Client: My target is a DUF402 domain-containing protein from Nocardioides. The site spans several strands and their adjoining loops, and is rich in aromatic side chains.

Target sequence: MSRRSAMMMEPGTRMTLMCYTDTHGYGWQHVDLFVHDASGHELDWVHWEVSGDGPEIADRVTSRVEPSLRRTSEWRHAVSASGMDYWTADASWEDA

Starting minibinder, 94 residues: MTLEEFEKLTPAQIEAFIRENKPGLYEKYAEKLVENGKTLEATRRILKEFRKEVKELFRENGLVDENGEPPPPQLAYAIPALIHLAREVEAARQ

Computed backbone of the complex, before any changes:
Amino acid sequence: MSRRSAMMMEPGTRMTLMCYTDTHGYGWQHVDLFVHDASGHELDWVHWEVSGDGPEIADRVTSRVEPSLRRTSEWRHAVSASGMDYWTADASWEDA
Amino acid sequence: MTLEEFEKLTPAQIEAFIRENKPGLYEKYAEKLVENGKTLEATRRILKEFRKEVKELFRENGLVDENGEPPPPQLAYAIPALIHLAREVEAARQ
């Protein structure tokens, strides 16, 4: 187990995935993984590139680059005040 | 500008805001990524430092909620522009 995986399993730790449409027009996107402690303080922020928009591509790439990470909720769609689509979901480390 | 107006800024407008209000920040961190981003851990550390500086910039300009937190989309919009610039800097050195 990597040190990151061990740290992420502390009780009360919450992980959130976020993905986006092509917000910059570069032809690529990213997925953010936010890690917070039980009090809501940010412990970590991890970022990886994806080659397309939205949740289906995000799931595919995430399963490849972070195979131990499992999405544990449905993707929740929202639109920012700037009119940009984004999605959030809960996550956890799959194997202990 | 009000927080409500700030929340309406697009990614391009966020990049412009940062360049106007903290000149050289993007270039500093793009150079750091090119020179020191040889491993995943180093890249991650540099991106976290940049994100922290952007948070401070937004806080200094009062662009935060009641808890002192900048709007998450606007903070997130800053990152791809940095990565794109770093790729341009690296290519230009060829």

Consultant: Every structure and binding effect we discuss is computed, not measured. Mutations are always in the binder, and each mutant is built on and compared with the running best, initially your starting design.

Client: What does K48D+I79S do? K48 in helix 4 forms a salt bridge with target D44, and both it and I79 in helix 5 rest against target W45.

Consultant: It is predicted to impair binding severely, and no reliable pose emerges. Aspartate probably repels target D44 while serine removes hydrophobic cover from W45, though their effects can't be separated.

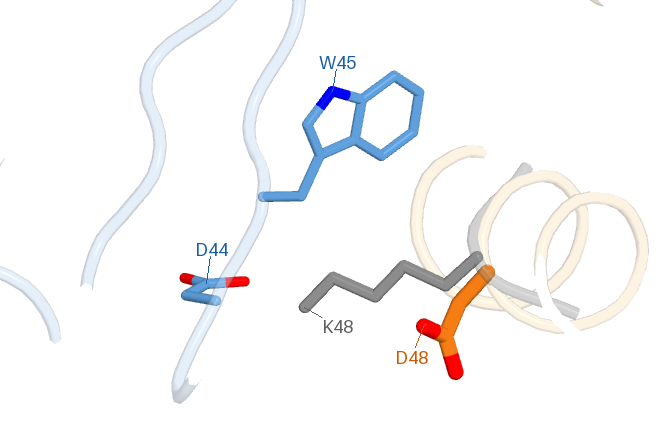
K48D overlaid on the earlier pose near target D44 and W45, with the old side chain gray, the new one orange and target residues blue. In every panel, a dashed line is a polar contact in that particular model; a bond that most other predictions lack is treated as absent in the text.

Client: And L47W? This helix 4 leucine lies against target W45 and H47.

Consultant: Predicted binding is essentially unchanged, so leucine stays. Tryptophan touches the same partners, with mixed gains and losses elsewhere. The extra bulk seems to buy nothing.

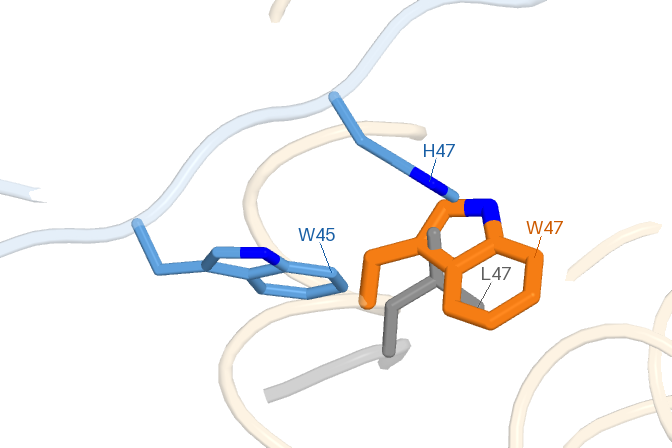
L47W beside target W45 and H47.

Client: How about R44M+A81L? Binder R44 sits near the like-charged target R4, and binder A81 only grazes target H24 and Y26.

Consultant: This mutant underperforms in silico. Methionine meets target W45 and V46, and leucine meets Y26, but binder E7 loses its backbone hydrogen bond to target S82. The added packing may shift the binder unfavorably, and either mutation could be responsible.

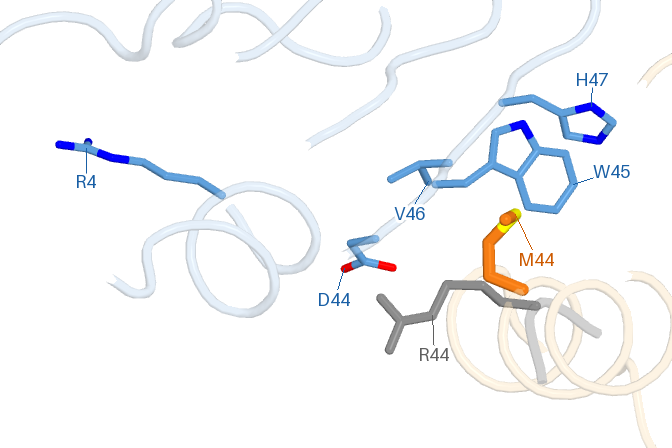
R44M with target R4, D44, W45, V46 and H47.

Client: What about E7D, at the helix 1 residue making that backbone bond to target S82?

Consultant: It comes out about level in silico and isn't kept. Aspartate rests on target A81 instead. Binder R44 gains a hydrogen bond to the target H47 backbone, while other contacts lapse, including binder Y77's bond to target S82. These changes may roughly cancel.

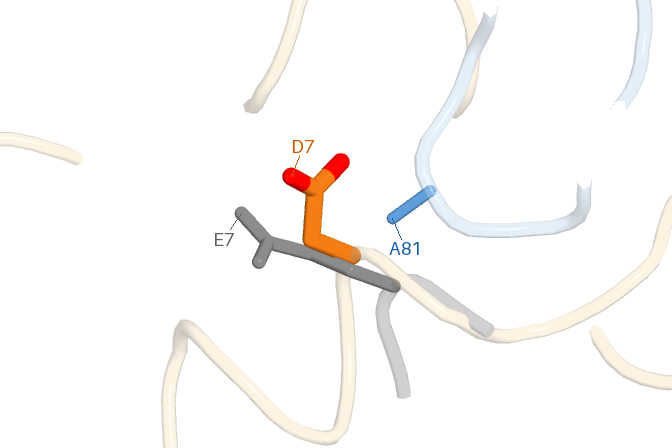
E7D next to target A81.

Client: Take R51L+P80K. R51 pairs with target E42 and leans on W45, while P80 in helix 5 nestles among target H24, Y26, W28 and H30.

Consultant: The pair is predicted to diminish binding drastically, leaving no dependable pose. Losing a salt bridge could hurt, as could pushing a long, charged lysine among those rings.

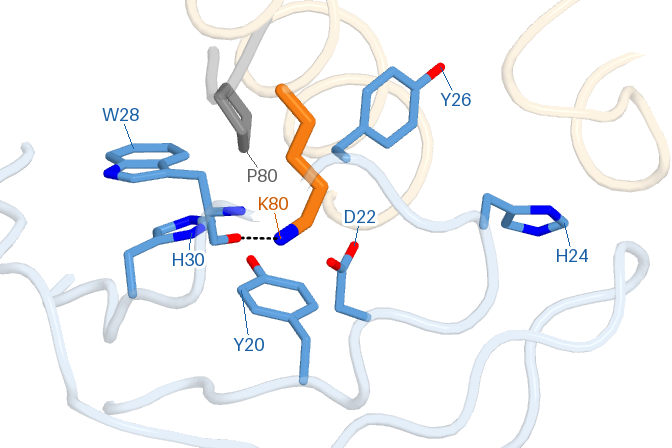
P80K among target Y20, D22, H24, Y26, W28 and H30.

Client: And E7D+P80L, changing the residue bonded to target S82 and that same ring-flanked proline?

Consultant: It underperforms badly in silico, again without a credible pose. Since E7D alone is about neutral, suspicion falls on P80L. Leucine is hydrophobic, but probably too large for this spot.

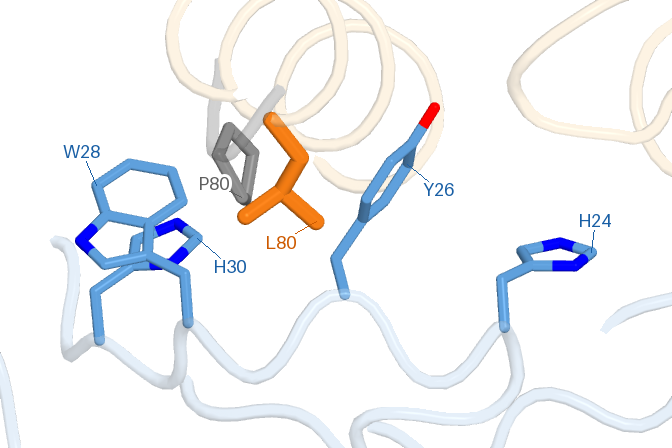
P80L among target H24, Y26, W28 and H30.

Client: What happens with R44A+A76L? R44 is the arginine near target R4, and A76 in helix 5 touches target Y20.

Consultant: Together they are predicted to impair binding. Leucine reaches target Y20, W28 and H30, while alanine hardly meets H47. Losses elsewhere include binder R87's salt bridge with target E49. Leucine may act as a wedge, or the arginine may be useful despite its like-charged neighbor.

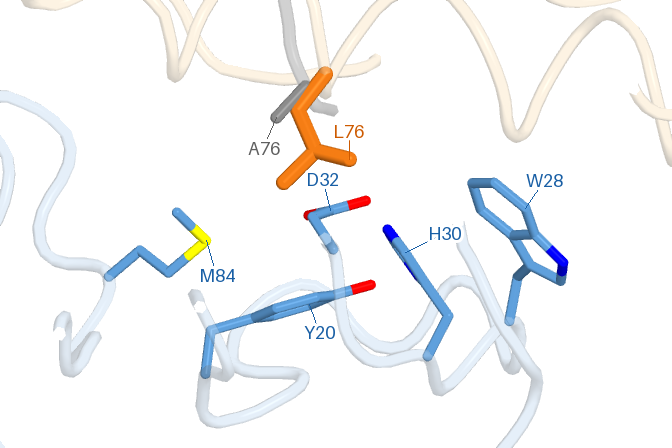
A76L with target Y20, W28, H30, D32 and M84.

Client: How does E15W fare? This helix 2 glutamate just brushes target Y26.

Consultant: It underperforms in silico. Tryptophan finds no lasting contact with the target, so the interface offers no clear explanation.

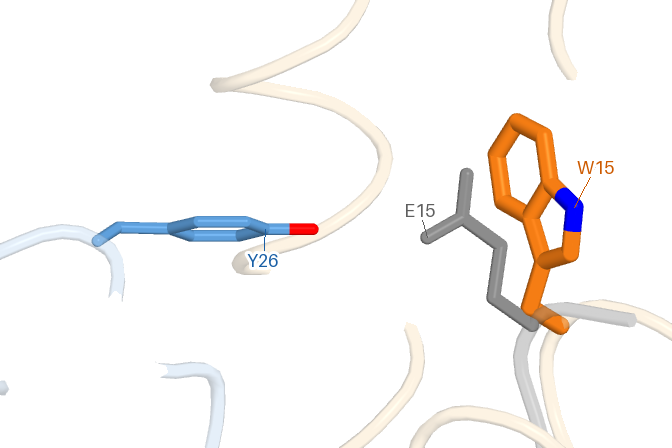
E15W near target Y26.

Client: Consider H84Y+R87Y in helix 5. H84 lies on target Y26, and R87 has that salt bridge with target E49.

Consultant: The combination is predicted to diminish binding. Binder Y84 only skims target Y26 and G27, and binder Y87 has no stable partner. New contacts elsewhere apparently fail to repay the lost packing and charge pairing.

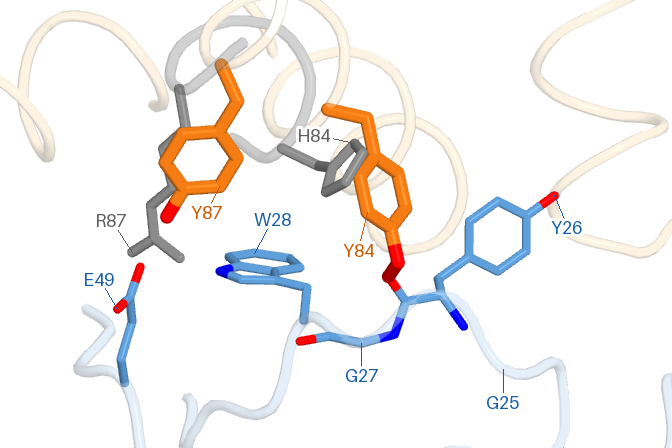
H84Y+R87Y with target G25, Y26, G27, W28 and E49.

Client: What about P80A, at the proline among target H24, Y26, W28 and H30?

Consultant: It is predicted to improve binding and becomes the running best. Alanine keeps target Y26 and W28, binder R44 bonds to the target H47 backbone, and binder P73 reaches target M84. Alanine plausibly fits the tight space while restoring the backbone NH that proline denies a helix.

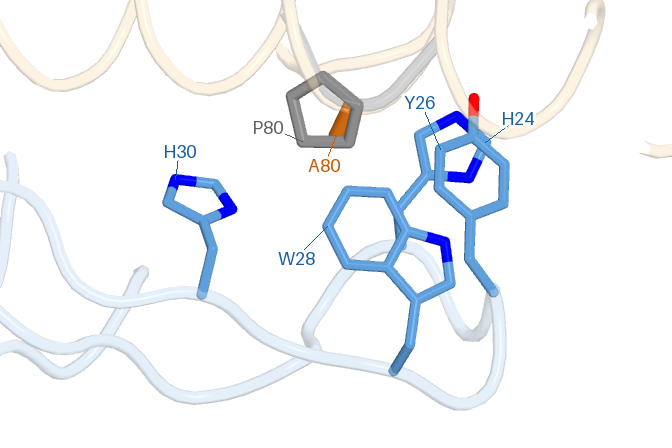
P80A among target H24, Y26, W28 and H30.

Client: And A80Q, replacing that alanine against target Y26 and W28?

Consultant: Glutamine underperforms in silico, so alanine stays. It retains target Y26 but loses W28. As with the lysine and leucine mutants, the likely lesson is that long side chains fit poorly here.

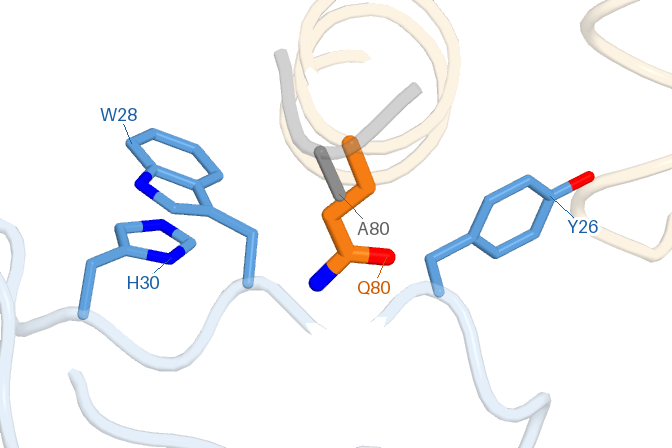
A80Q with target Y26, W28 and H30.

Client: What does P72K do? This proline, early in helix 5, touches target M18.

Consultant: It is predicted to boost binding and joins P80A in the running best. Lysine keeps target M18, lies along F34, hydrogen-bonds to H36 and forms a salt bridge with E42. Its hydrocarbon stem and charged tip seem well matched to a greasy patch with a polar rim.

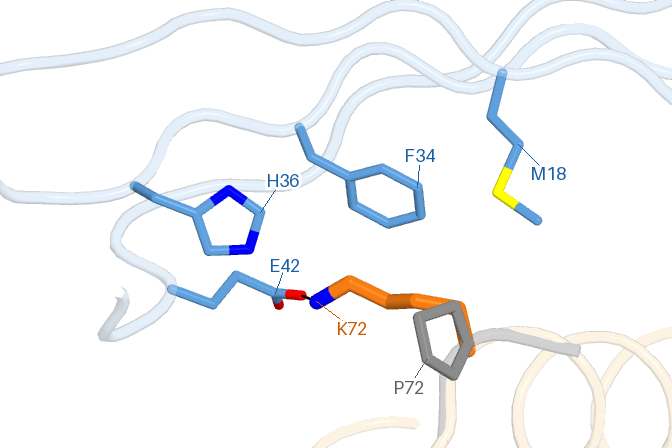
P72K with target M18, F34, H36 and E42.

Client: How about E69R? In the running best, this loop glutamate contacts target H41 and E42 and hydrogen-bonds to the E42 backbone, though the two negative charges sit close.

Consultant: It underperforms by a wide margin in silico. Arginine moves to target G40, touching it and bonding to its backbone, and abandons the earlier contacts. Glutamate's fit against this target loop probably matters more than the apparent repulsion.

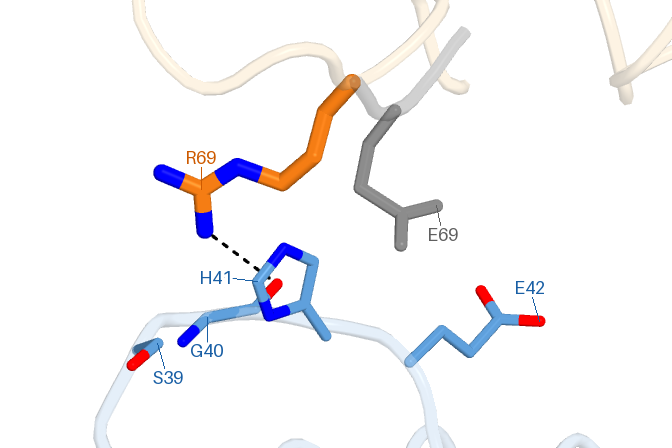
E69R beside target S39, G40, H41 and E42.

Client: And L47F? The leucine now rests on just target W45.

Consultant: The mutation is predicted to impair binding. Phenylalanine touches target W45 and H47, but binder R44 loses its bond to the target H47 backbone, which may be the cost. Tryptophan is tolerated in the starting design, so size alone doesn't explain it.

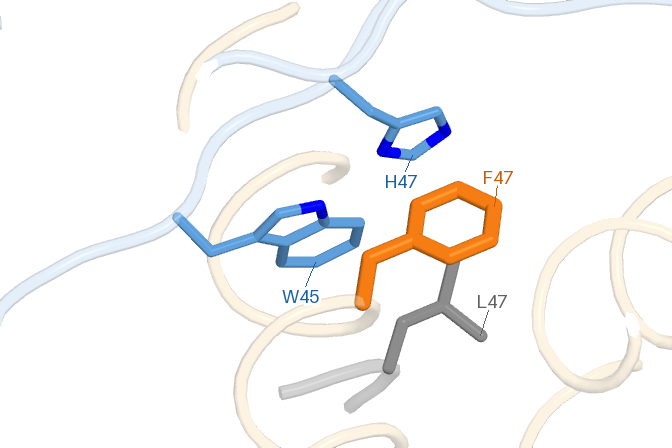
L47F beside target W45 and H47.

Client: What of Y77H? This helix 5 tyrosine hydrogen-bonds to target S82 and sits against S82 and M84.

Consultant: Predicted binding holds about steady, and tyrosine stays. Histidine preserves the bond to target S82 and the packing with M84, suggesting that either polar ring can serve.

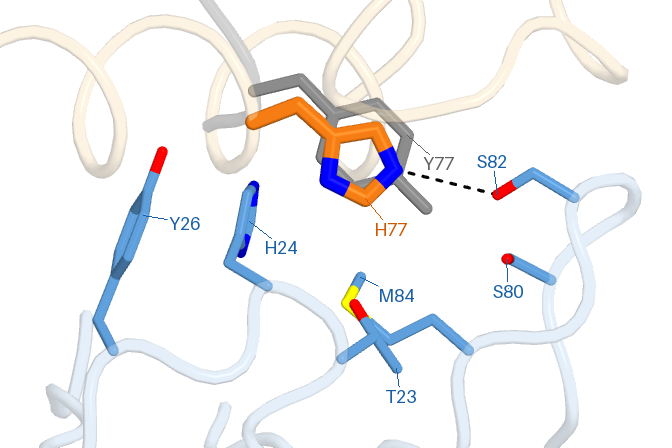
Y77H with target T23, H24, Y26, S80, S82 and M84.

Client: How does L40E+P73I do? L40 in helix 4 has no persistent target contact, while P73 in helix 5 touches target S80 and M84.

Consultant: It outperforms the running best in silico, and both mutations carry forward. Binder E40 still has no steady partner. Isoleucine keeps target S80 and M84 and adds Y86 and M18, the latter released by binder K72. Fuller hydrophobic packing is the likely reason, although L40E could contribute too.

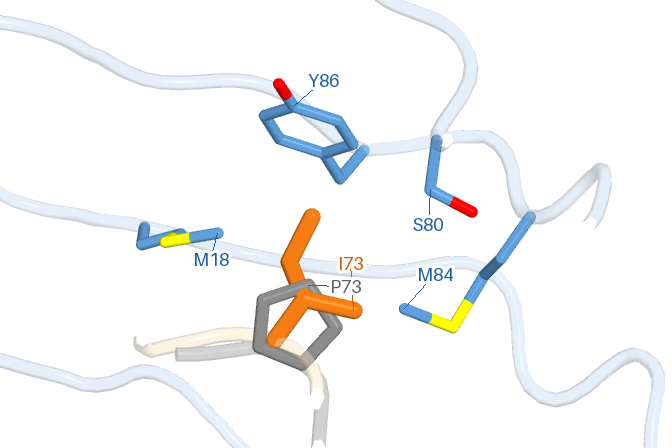
P73I with target M18, S80, M84 and Y86.

Client: And K72P+A80P, restoring those prolines? K72 engages target F34, H36 and E42, and A80 sits on target Y26 and W28.

Consultant: This is predicted to diminish binding sharply. Binder P80 regains its original ring contacts, but binder P72 holds nothing steadily. Hydrogen bonds from binder R44, N67 and E69 to the target also vanish. That fits the earlier single mutations: lysine's interactions are gone, and the prolines may alter how the helix sits.

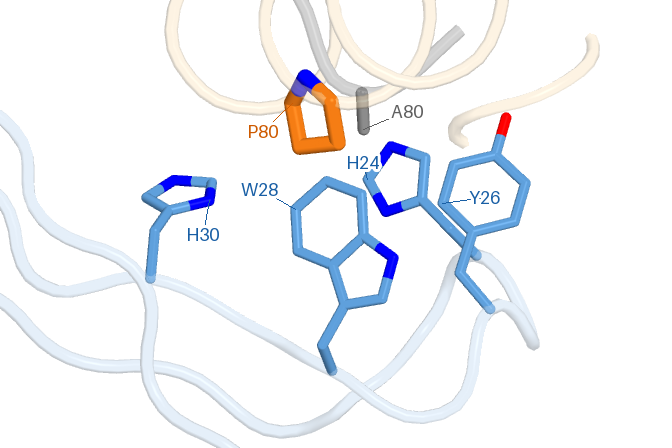
A80P among target H24, Y26, W28 and H30.

Client: Which design is best overall?

Consultant: The one carrying L40E+P72K+P73I+P80A. It far outperforms the starting design in silico, with a confidently predicted interface.

Its sequence: MTLEEFEKLTPAQIEAFIRENKPGLYEKYAEKLVENGKTEEATRRILKEFRKEVKELFRENGLVDENGEPPKIQLAYAIAALIHLAREVEAARQ

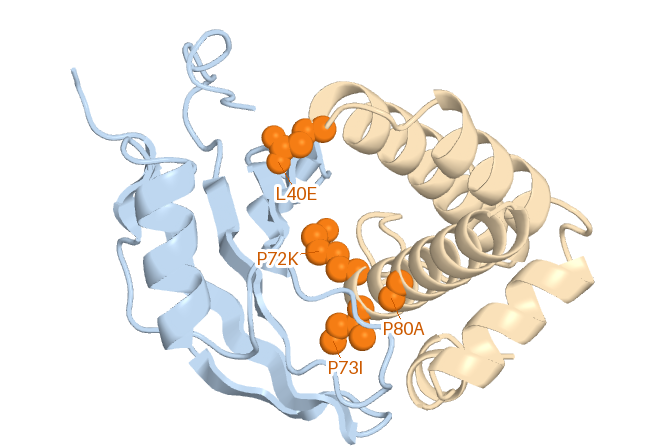
The whole final complex, with the target pale blue, the binder pale orange and the side chains changed from the start as orange spheres.

Client: So what does this target want from a binder?

Consultant: The predictions favor a helix 5 that matches side-chain size to the space available. Binder position 80 suits a small alanine against target Y26 and W28, with binder I79 and I83 also covering that tryptophan. Position 72 suits a lysine reaching target F34, H36 and E42. Position 73 appears to suit a branched hydrophobe among target M18, M84 and Y86, though that evidence comes paired with L40E. Position 77 takes a polar ring that bonds to target S82.

On helix 4, they favor keeping L47, K48 and R51 around target W45, with the positive charges paired to target D44 and E42. Binder R44 and the loop residue E69 seem worth keeping for their hydrogen bonds to the target backbone.

They disfavor proline at binder positions 72 and 80, long side chains at 80 and arginine at 69, and the aromatic substitutions at 15, 47, 84 and 87 bring no predicted gain. Before removing an apparent charge clash or adding bulk, check which contacts the existing residue supports.